Mutating an antibody against flagellar protein FlbD

The antibody Fv studied here covers a set of beta strands and adjoining loops on FlbD, a flagellar protein from Micrococcales. This surface mixes hydrophobic, polar and charged side chains.

Target sequence: MIVVTRLNDRQFAINPDLIERIHVNPDTTLVMVDGAKYIVTESMTEVIDRIAYYRARVIALAHSGAAVDSGPQLGIVSDLDDSADRAEQAVPLRPRKI

Starting antibody: VH: EVQLVESGGGLIQPGGSLRLSCAASGLSFSSYSSSWVRQAPGKGLEWVSVISYRGDTEYADSVKGRFTISRDNSKNTLYLQMNSLRAEDTAVYYCARDSLDDISWGQGTLVTVSS VL: DIQMTQSPSSLSASVGDRVTITCQASQDIDDFLNWYQQKPGKAPKLLIYDATKLQTGVPSRFSGSGSGTDFTFTISSLQPEDIATYYCQQWYTSPMTFGQGTRLEIK

Here is the predicted structure of the unmutated complex.
Amino acid sequence: MIVVTRLNDRQFAINPDLIERIHVNPDTTLVMVDGAKYIVTESMTEVIDRIAYYRARVIALAHSGAAVDSGPQLGIVSDLDDSADRAEQAVPLRPRKI
Amino acid sequence: EVQLVESGGGLIQPGGSLRLSCAASGLSFSSYSSSWVRQAPGKGLEWVSVISYRGDTEYADSVKGRFTISRDNSKNTLYLQMNSLRAEDTAVYYCARDSLDDISWGQGTLVTVSS
Amino acid sequence: DIQMTQSPSSLSASVGDRVTITCQASQDIDDFLNWYQQKPGKAPKLLIYDATKLQTGVPSRFSGSGSGTDFTFTISSLQPEDIATYYCQQWYTSPMTFGQGTRLEIK
């Protein structure tokens, strides 16, 4: 789920898997797979970035569960990488690029 | 409950300038995209300009470079600055607030461009 | 620009008649189409949005249909207060464009 804001400033959560396309004219319109439309205050780029962040977070959570048994205190390792990079954590699946 | 009131229309000579205002009550321009639409006497509706929620502006080719849309959110007012006016700009000018299923229109202000 | 072609340009009908107005887009606009009513000396009023959806407070005798390029607006039983000019308008892409209008009169 991602949070977006309608033109009347009402926020709502939307399932990004149900967005068929994003249409700009000149405000951003989300066209759903069932044909419903939502005009939102966010730019197309902002919506795409929120979808990417959501999916990256889901993958990171799933990987952290798996990684607890097989992996790391993620920081794996490097001596040049000072304490700032160690890493732990956690963390990343790398964000996908657009 | 929602009211949009245009003002600033009148008679002007070709080459002159006018600024139209649209004052809103019962709504906030900062929450919506907003447009100017004009109607020449006895003619159909013609879109003139839009300012998006995010502040991006677009203009009809017939007015590009001569007209400027703006808004002042602290005054809840939409503006249209019209420069280098021509006879073909003679029309009633409406402001409109736009969302998918909630479009509000003002009553219009007449601009007449004539020698 | 997307050209909107509206038919007929004027129409006379009797109270109680079924009235049909058509609108054709120069390219596919999905269902990004609105219908407006404008009475003499008044601002336009939204009747139908997304080609088929009735605006709140609009009588159920008004309806819209179509998608893509061909759209229809219908008044199922014409009333005296329906004297107006009717416009279709696309919002698929900028610039928004309107049909030429259909002037409706009562015989």

Every structure and change in binding described here is computed, with nothing measured in a lab. Antibody residues carry H: (heavy) or L: (light), target residues have no prefix, and numbering runs sequentially along each chain. Each mutant is built from and compared with the reference, the best design so far.

1. What happens with H:Y53V and L:T93S? H:Tyr53 rests against Leu7 and Thr41 and has a backbone hydrogen bond to Asp27, while L:Thr93 grazes Asn25. The mutant ranks about level, so the reference stays. Both replacements keep these contacts, suggesting that they do not require a ring at H:53.

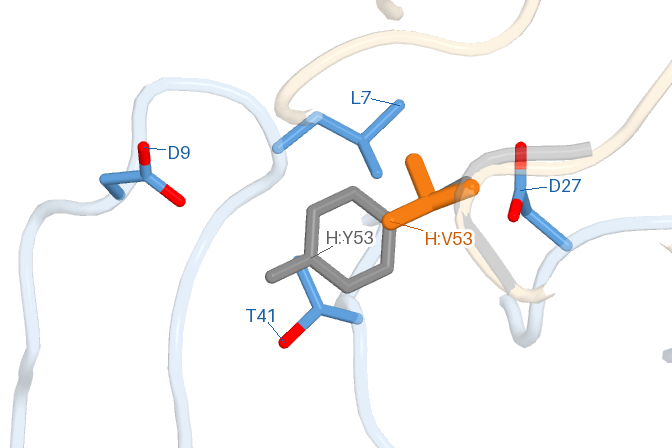
H:Y53V near Leu7, Asp9, Asp27 and Thr41, with the old side chain gray, the new one orange and target residues blue. These views use one predicted model apiece and draw its polar contacts as dashes; the text follows the consensus of the predictions, so the two can differ.

2. How do H:E58R and L:D30W fare? H:Glu58 lies against Pro26, and L:Asp30 forms a salt bridge with Arg21. The ranking hardly moves. H:Arg58 still meets Pro26, and L:Trp30 leans on Arg21. The pose shifts, with L:Ser94 replacing L:Tyr92 in bonding to Asn25, so new contacts may offset lost ones.

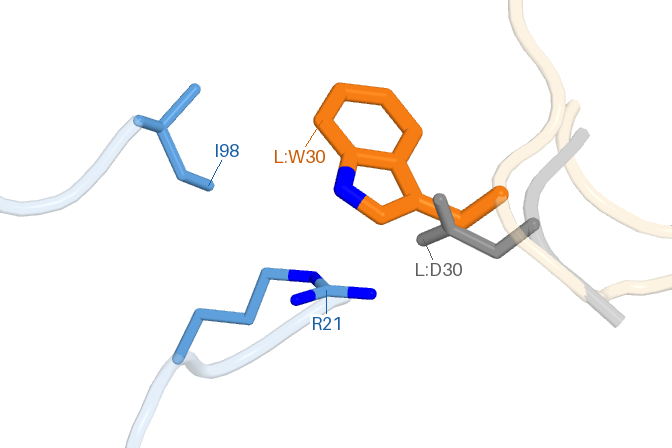
L:D30W with target Arg21 and Ile98.

3. What about H:S33D with L:D31E? H:Ser33 hydrogen-bonds to Asp27, and L:Asp31 pairs with Lys37. The result is a large predicted loss, and the antibody cannot be placed reliably. An acid facing Asp27 could be repelled, or the longer glutamate could fit poorly beside Lys37.

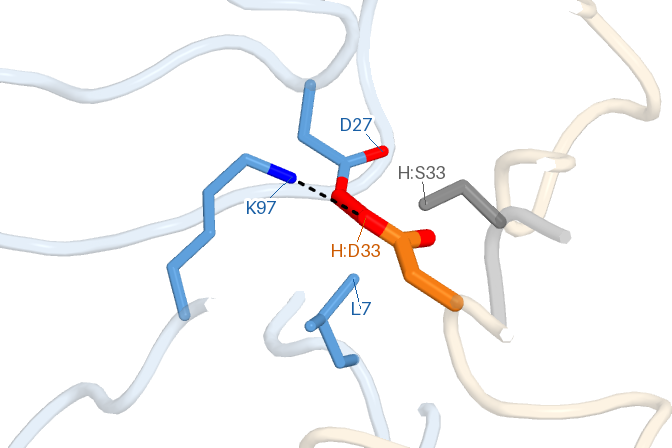
H:S33D with target Leu7, Asp27 and Lys97.

4. Where do H:S31M and L:F32Q lead? H:Ser31 hydrogen-bonds to Asp9, while L:Phe32 covers His23, Thr29, Val31 and Lys37. This mutant ranks far lower and has no dependable structure. Polar, flexible glutamine is plausibly a poor substitute for a broad ring, though the methionine may contribute.

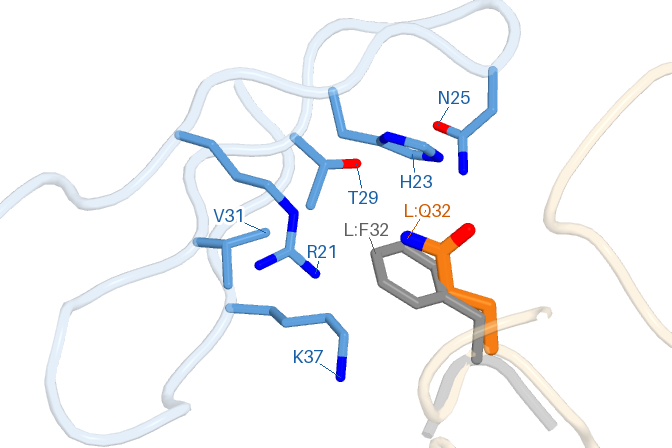
L:F32Q, drawn on the reference's pose, with target His23, Thr29, Val31 and Lys37.

5. What comes of H:Y53A and L:D31W? The tyrosine contacts Leu7 and Thr41, and the aspartate balances Lys37. A large predicted loss follows, leaving the pose uncertain. Alanine offers little packing surface and tryptophan cannot form a salt bridge, so either could be responsible.

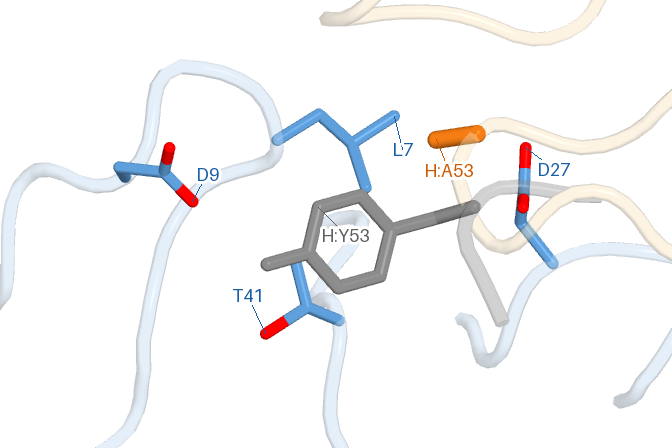
H:Y53A with target Leu7, Asp9, Asp27 and Thr41.

6. How does H:Y53N combine with L:F32I? These replace the ring beside Leu7 and the ring over Val31 and its neighbors. The pair ranks far lower, without a trustworthy pose. Asparagine may be too polar for the first site, and branched isoleucine the wrong shape for the second.

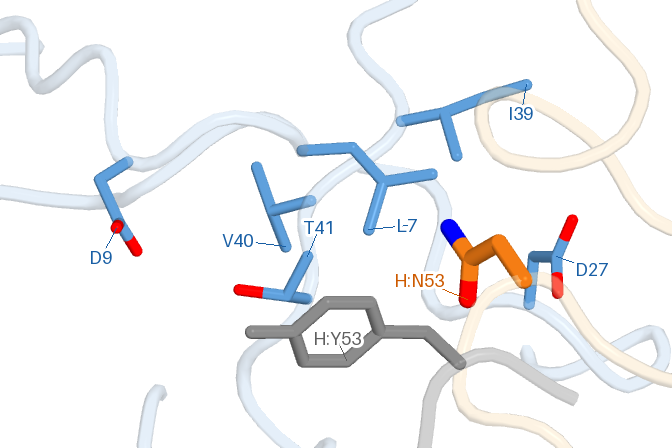
H:Y53N with target Leu7, Asp27, Ile39 and Thr41.

7. What do H:D98G and H:D101S do? These CDR-H3 aspartates only brush Leu7 and Arg6, respectively. The prediction is essentially unchanged. Neither replacement holds a target contact, and links from H:Ser31 to Asp9, H:Ser99 to Leu7 and H:Leu100 to Lys37 disappear, suggesting that these matter little here.

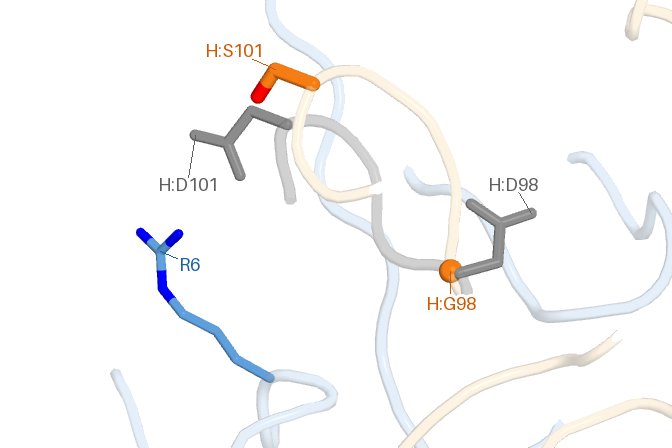
H:D98G and H:D101S with target Arg6.

8. What follows from H:S99T and L:F32L? H:Ser99 touches Leu7, and L:Phe32 spans the strands around Thr29 and Val31. The predicted loss is large, and no reliable arrangement emerges. Leucine is hydrophobic but not flat, hinting that shape matters at L:32, although the threonine's effect cannot be separated.

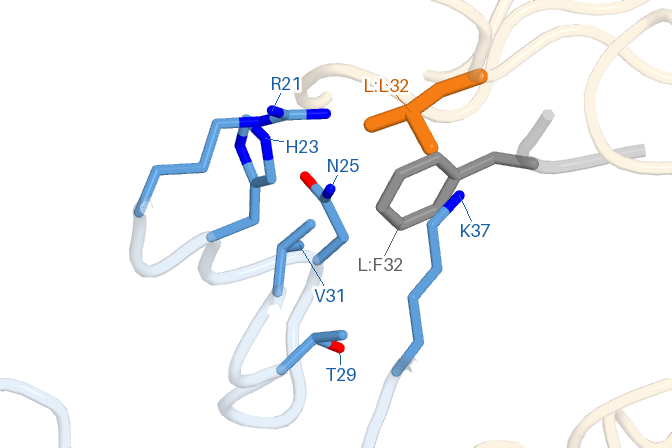
L:F32L with target His23, Thr29, Val31 and Lys37.

9. How about L:T93S and L:M96H, both in CDR-L3? L:Thr93 skims Asn25, while L:Met96 has no lasting target contact. This is a predicted gain, and the mutant becomes the reference. L:Ser93 still only skims Asn25, but L:His96 hydrogen-bonds to that residue's backbone. The added bond is a plausible reason, though neither mutation is tested alone.

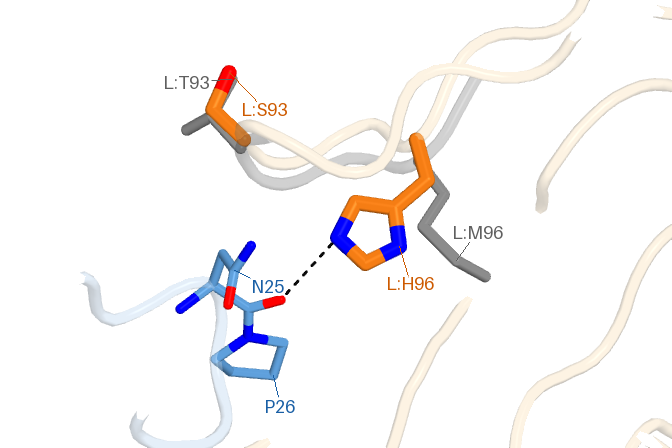
L:M96H and L:T93S with target Asn25 and Pro26.

10. What if H:S31K accompanies H:Y53V? In this reference, H:Ser31 bonds to Asn8 backbone to backbone, and H:Tyr53 still meets Leu7, Thr41 and Asp27. The rank is about the same. Those contacts survive, and H:Lys31 adds packing and a salt bridge with Asp9, while H:Ser99 leaves Leu7. The bridge may be worth little, or be offset by other changes.

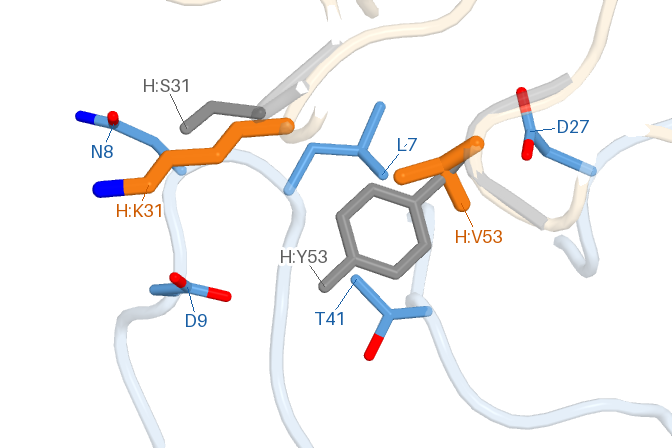
H:Y53V and H:S31K with target Leu7, Asn8, Asp9, Asp27 and Thr41.

11. Where do L:D30E and L:Q55K land? L:Asp30 pairs with Arg21, whereas L:Gln55 makes no consistent target contact. Neither gain nor loss is predicted. L:Glu30 keeps the salt bridge and L:Lys55 finds no partner, so Arg21 seems to accept either acid.

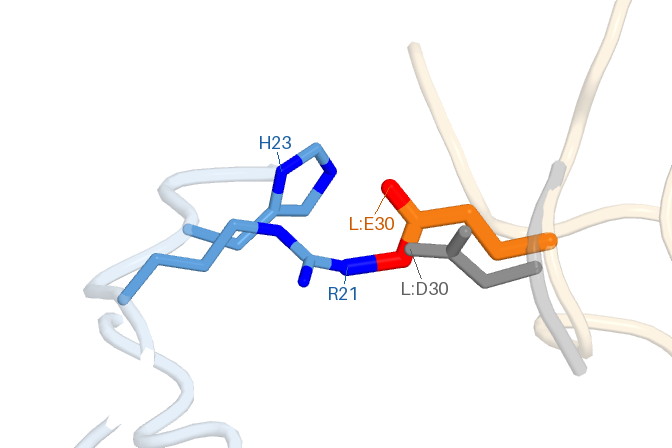
L:D30E with target Arg21 and His23.

12. What is the effect of H:Y53E with L:Y92P? H:Tyr53 sits against Leu7 and Thr41, while L:Tyr92 lies on His23 and bonds through its backbone to Asn25. The mutant ranks far lower, its placement unresolved. Proline lacks a backbone NH and could distort CDR-L3, and glutamate may be unwelcome beside hydrophobic Leu7.

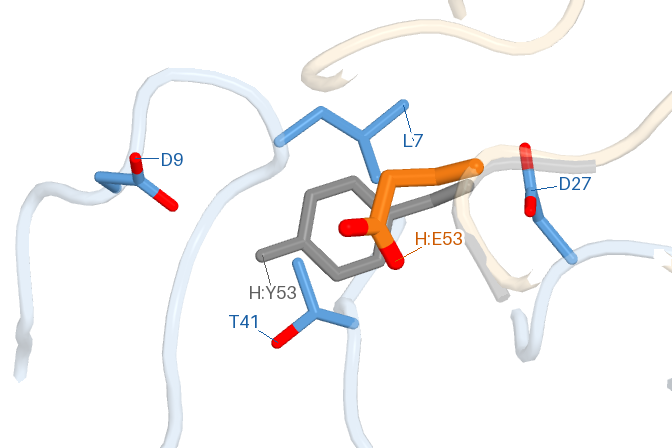
H:Y53E with target Leu7, Asp9, Asp27 and Thr41.

13. How do H:S31R and L:H96Q compare with the reference? The old residues hydrogen-bond to the backbones of Asn8 and Asn25, respectively. The pair brings a predicted loss. Both bonds persist, but L:Phe32 loses Thr29 and L:Trp91 loses Ile39, so looser aromatic packing may be the cost.

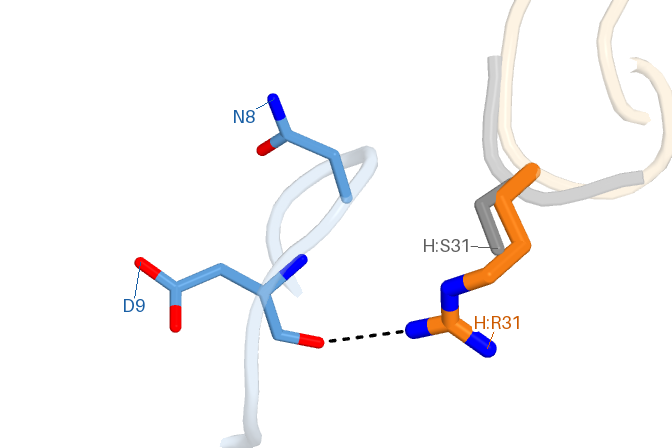
H:S31R with target Asn8 and Asp9.

14. What happens with L:D31R and L:S94Y? L:Asp31 bridges to Lys37, and L:Ser94 just reaches Pro26. The mutant ranks lower. L:Tyr94 settles against Pro26 and L:Arg31 bonds to the Gly35 backbone, but a positive charge now sits near Lys37. Repulsion is a likely contributor, alongside lost contacts that include the L:His96 bond to Asn25.

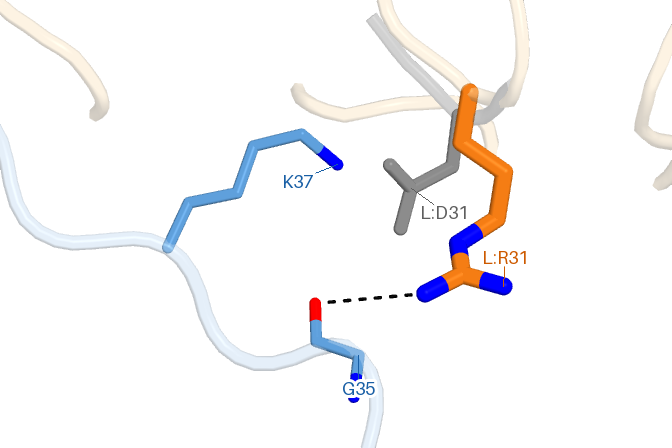
L:D31R with target Gly35 and Lys37.

15. What about H:S99D with L:F32W? The serine contacts Leu7, and the phenylalanine covers His23, Thr29, Val31 and Lys37. The ranking holds roughly steady. H:Asp99 only grazes Leu7 and Ile39, while L:Trp32 covers the same patch as before, supporting the idea that this site prefers an aromatic face.

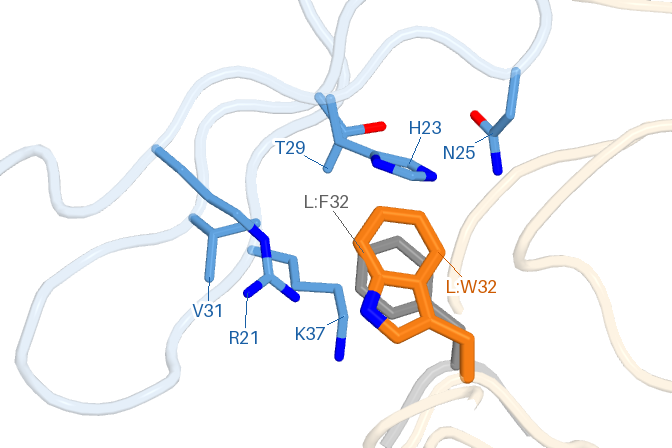
L:F32W with target His23, Thr29, Val31 and Lys37.

16. How does H:S31K fare alongside H:D98F? H:Ser31 shares a backbone hydrogen bond with Asn8, and H:Asp98 lightly touches Leu7. The mutant ranks higher, and both mutations enter the reference. H:Lys31 keeps the bond and H:Phe98 remains marginal to Leu7, so the contacts do not explain the gain.

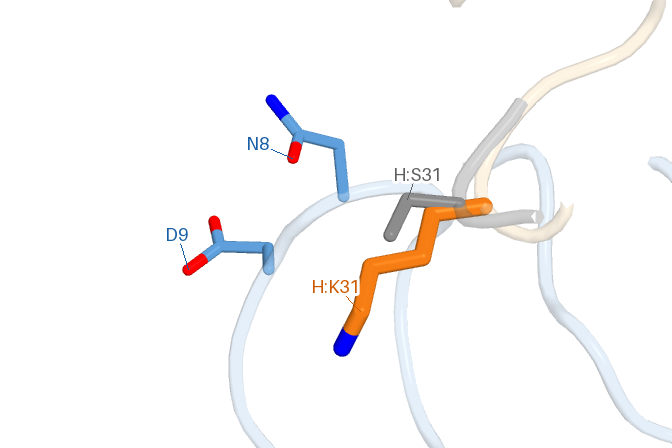
H:S31K with target Asn8 and Asp9.

17. What do H:S33A and H:S99D bring? H:Ser33 hydrogen-bonds to Asp27, and H:Ser99 rests on Leu7. A predicted gain makes this the new reference. H:Asp99 stays on Leu7, but H:Ala33 has no stable target contact, and H:Lys31 and H:Tyr32 lose their bonds to Asn8. The contacts leave this gain unexplained, though the serine's bond to Asp27 appears dispensable.

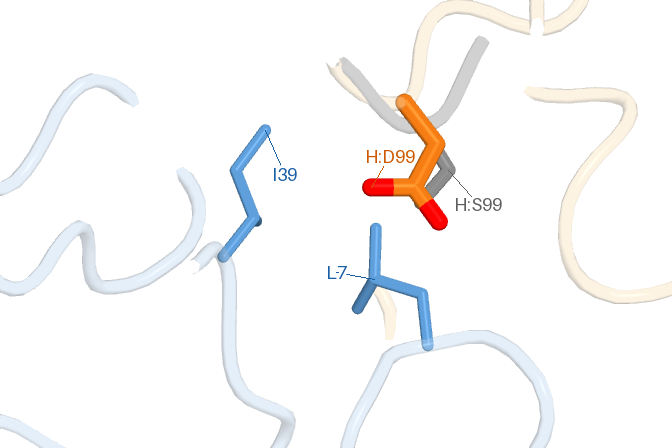
H:S99D with target Leu7 and Ile39.

Mutant 17 is the best design overall, carrying H:S31K, H:S33A, H:D98F, H:S99D, L:T93S and L:M96H. It ranks far higher than the start, with a moderately confident predicted interface.

Final antibody: VH: EVQLVESGGGLIQPGGSLRLSCAASGLSFSKYASSWVRQAPGKGLEWVSVISYRGDTEYADSVKGRFTISRDNSKNTLYLQMNSLRAEDTAVYYCARFDLDDISWGQGTLVTVSS VL: DIQMTQSPSSLSASVGDRVTITCQASQDIDDFLNWYQQKPGKAPKLLIYDATKLQTGVPSRFSGSGSGTDFTFTISSLQPEDIATYYCQQWYSSPHTFGQGTRLEIK

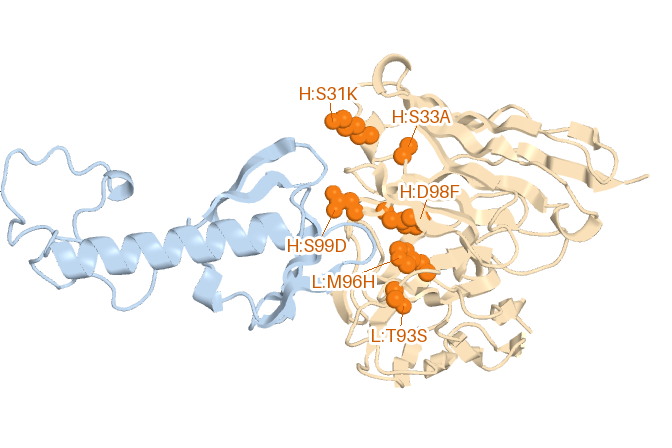
The final complex, with the target pale blue, the antibody pale orange and side chains that differ from the start as orange spheres.

On FlbD's strands, the predictions favor aromatic side chains flanked by acids. L:32 suits phenylalanine or tryptophan, with L:Trp91 and L:Tyr92 extending the packing and bonding to Asn25 through their backbones. L:Asp31 and L:Asp50 pair with Lys37, which H:Leu100 also touches, while L:30 is more permissive. Of these, L:Trp91, L:Asp50 and H:Leu100 are never varied, so their importance is inferred from contacts alone.

Along the target's loops, the predictions favor histidine at L:96 by the Asn25 backbone, tyrosine or valine at H:53 against Leu7 and Thr41, and a small neutral residue at H:33. H:Lys31, H:Phe98 and H:Asp99 belong to favorable pairs, without a clear structural reason.

Because every mutant changes two residues, the warnings are also inferences. The predictions argue against a nonaromatic L:32, replacing L:Asp31, proline at L:92, an acid at H:33, and a tiny or strongly polar side chain at H:53.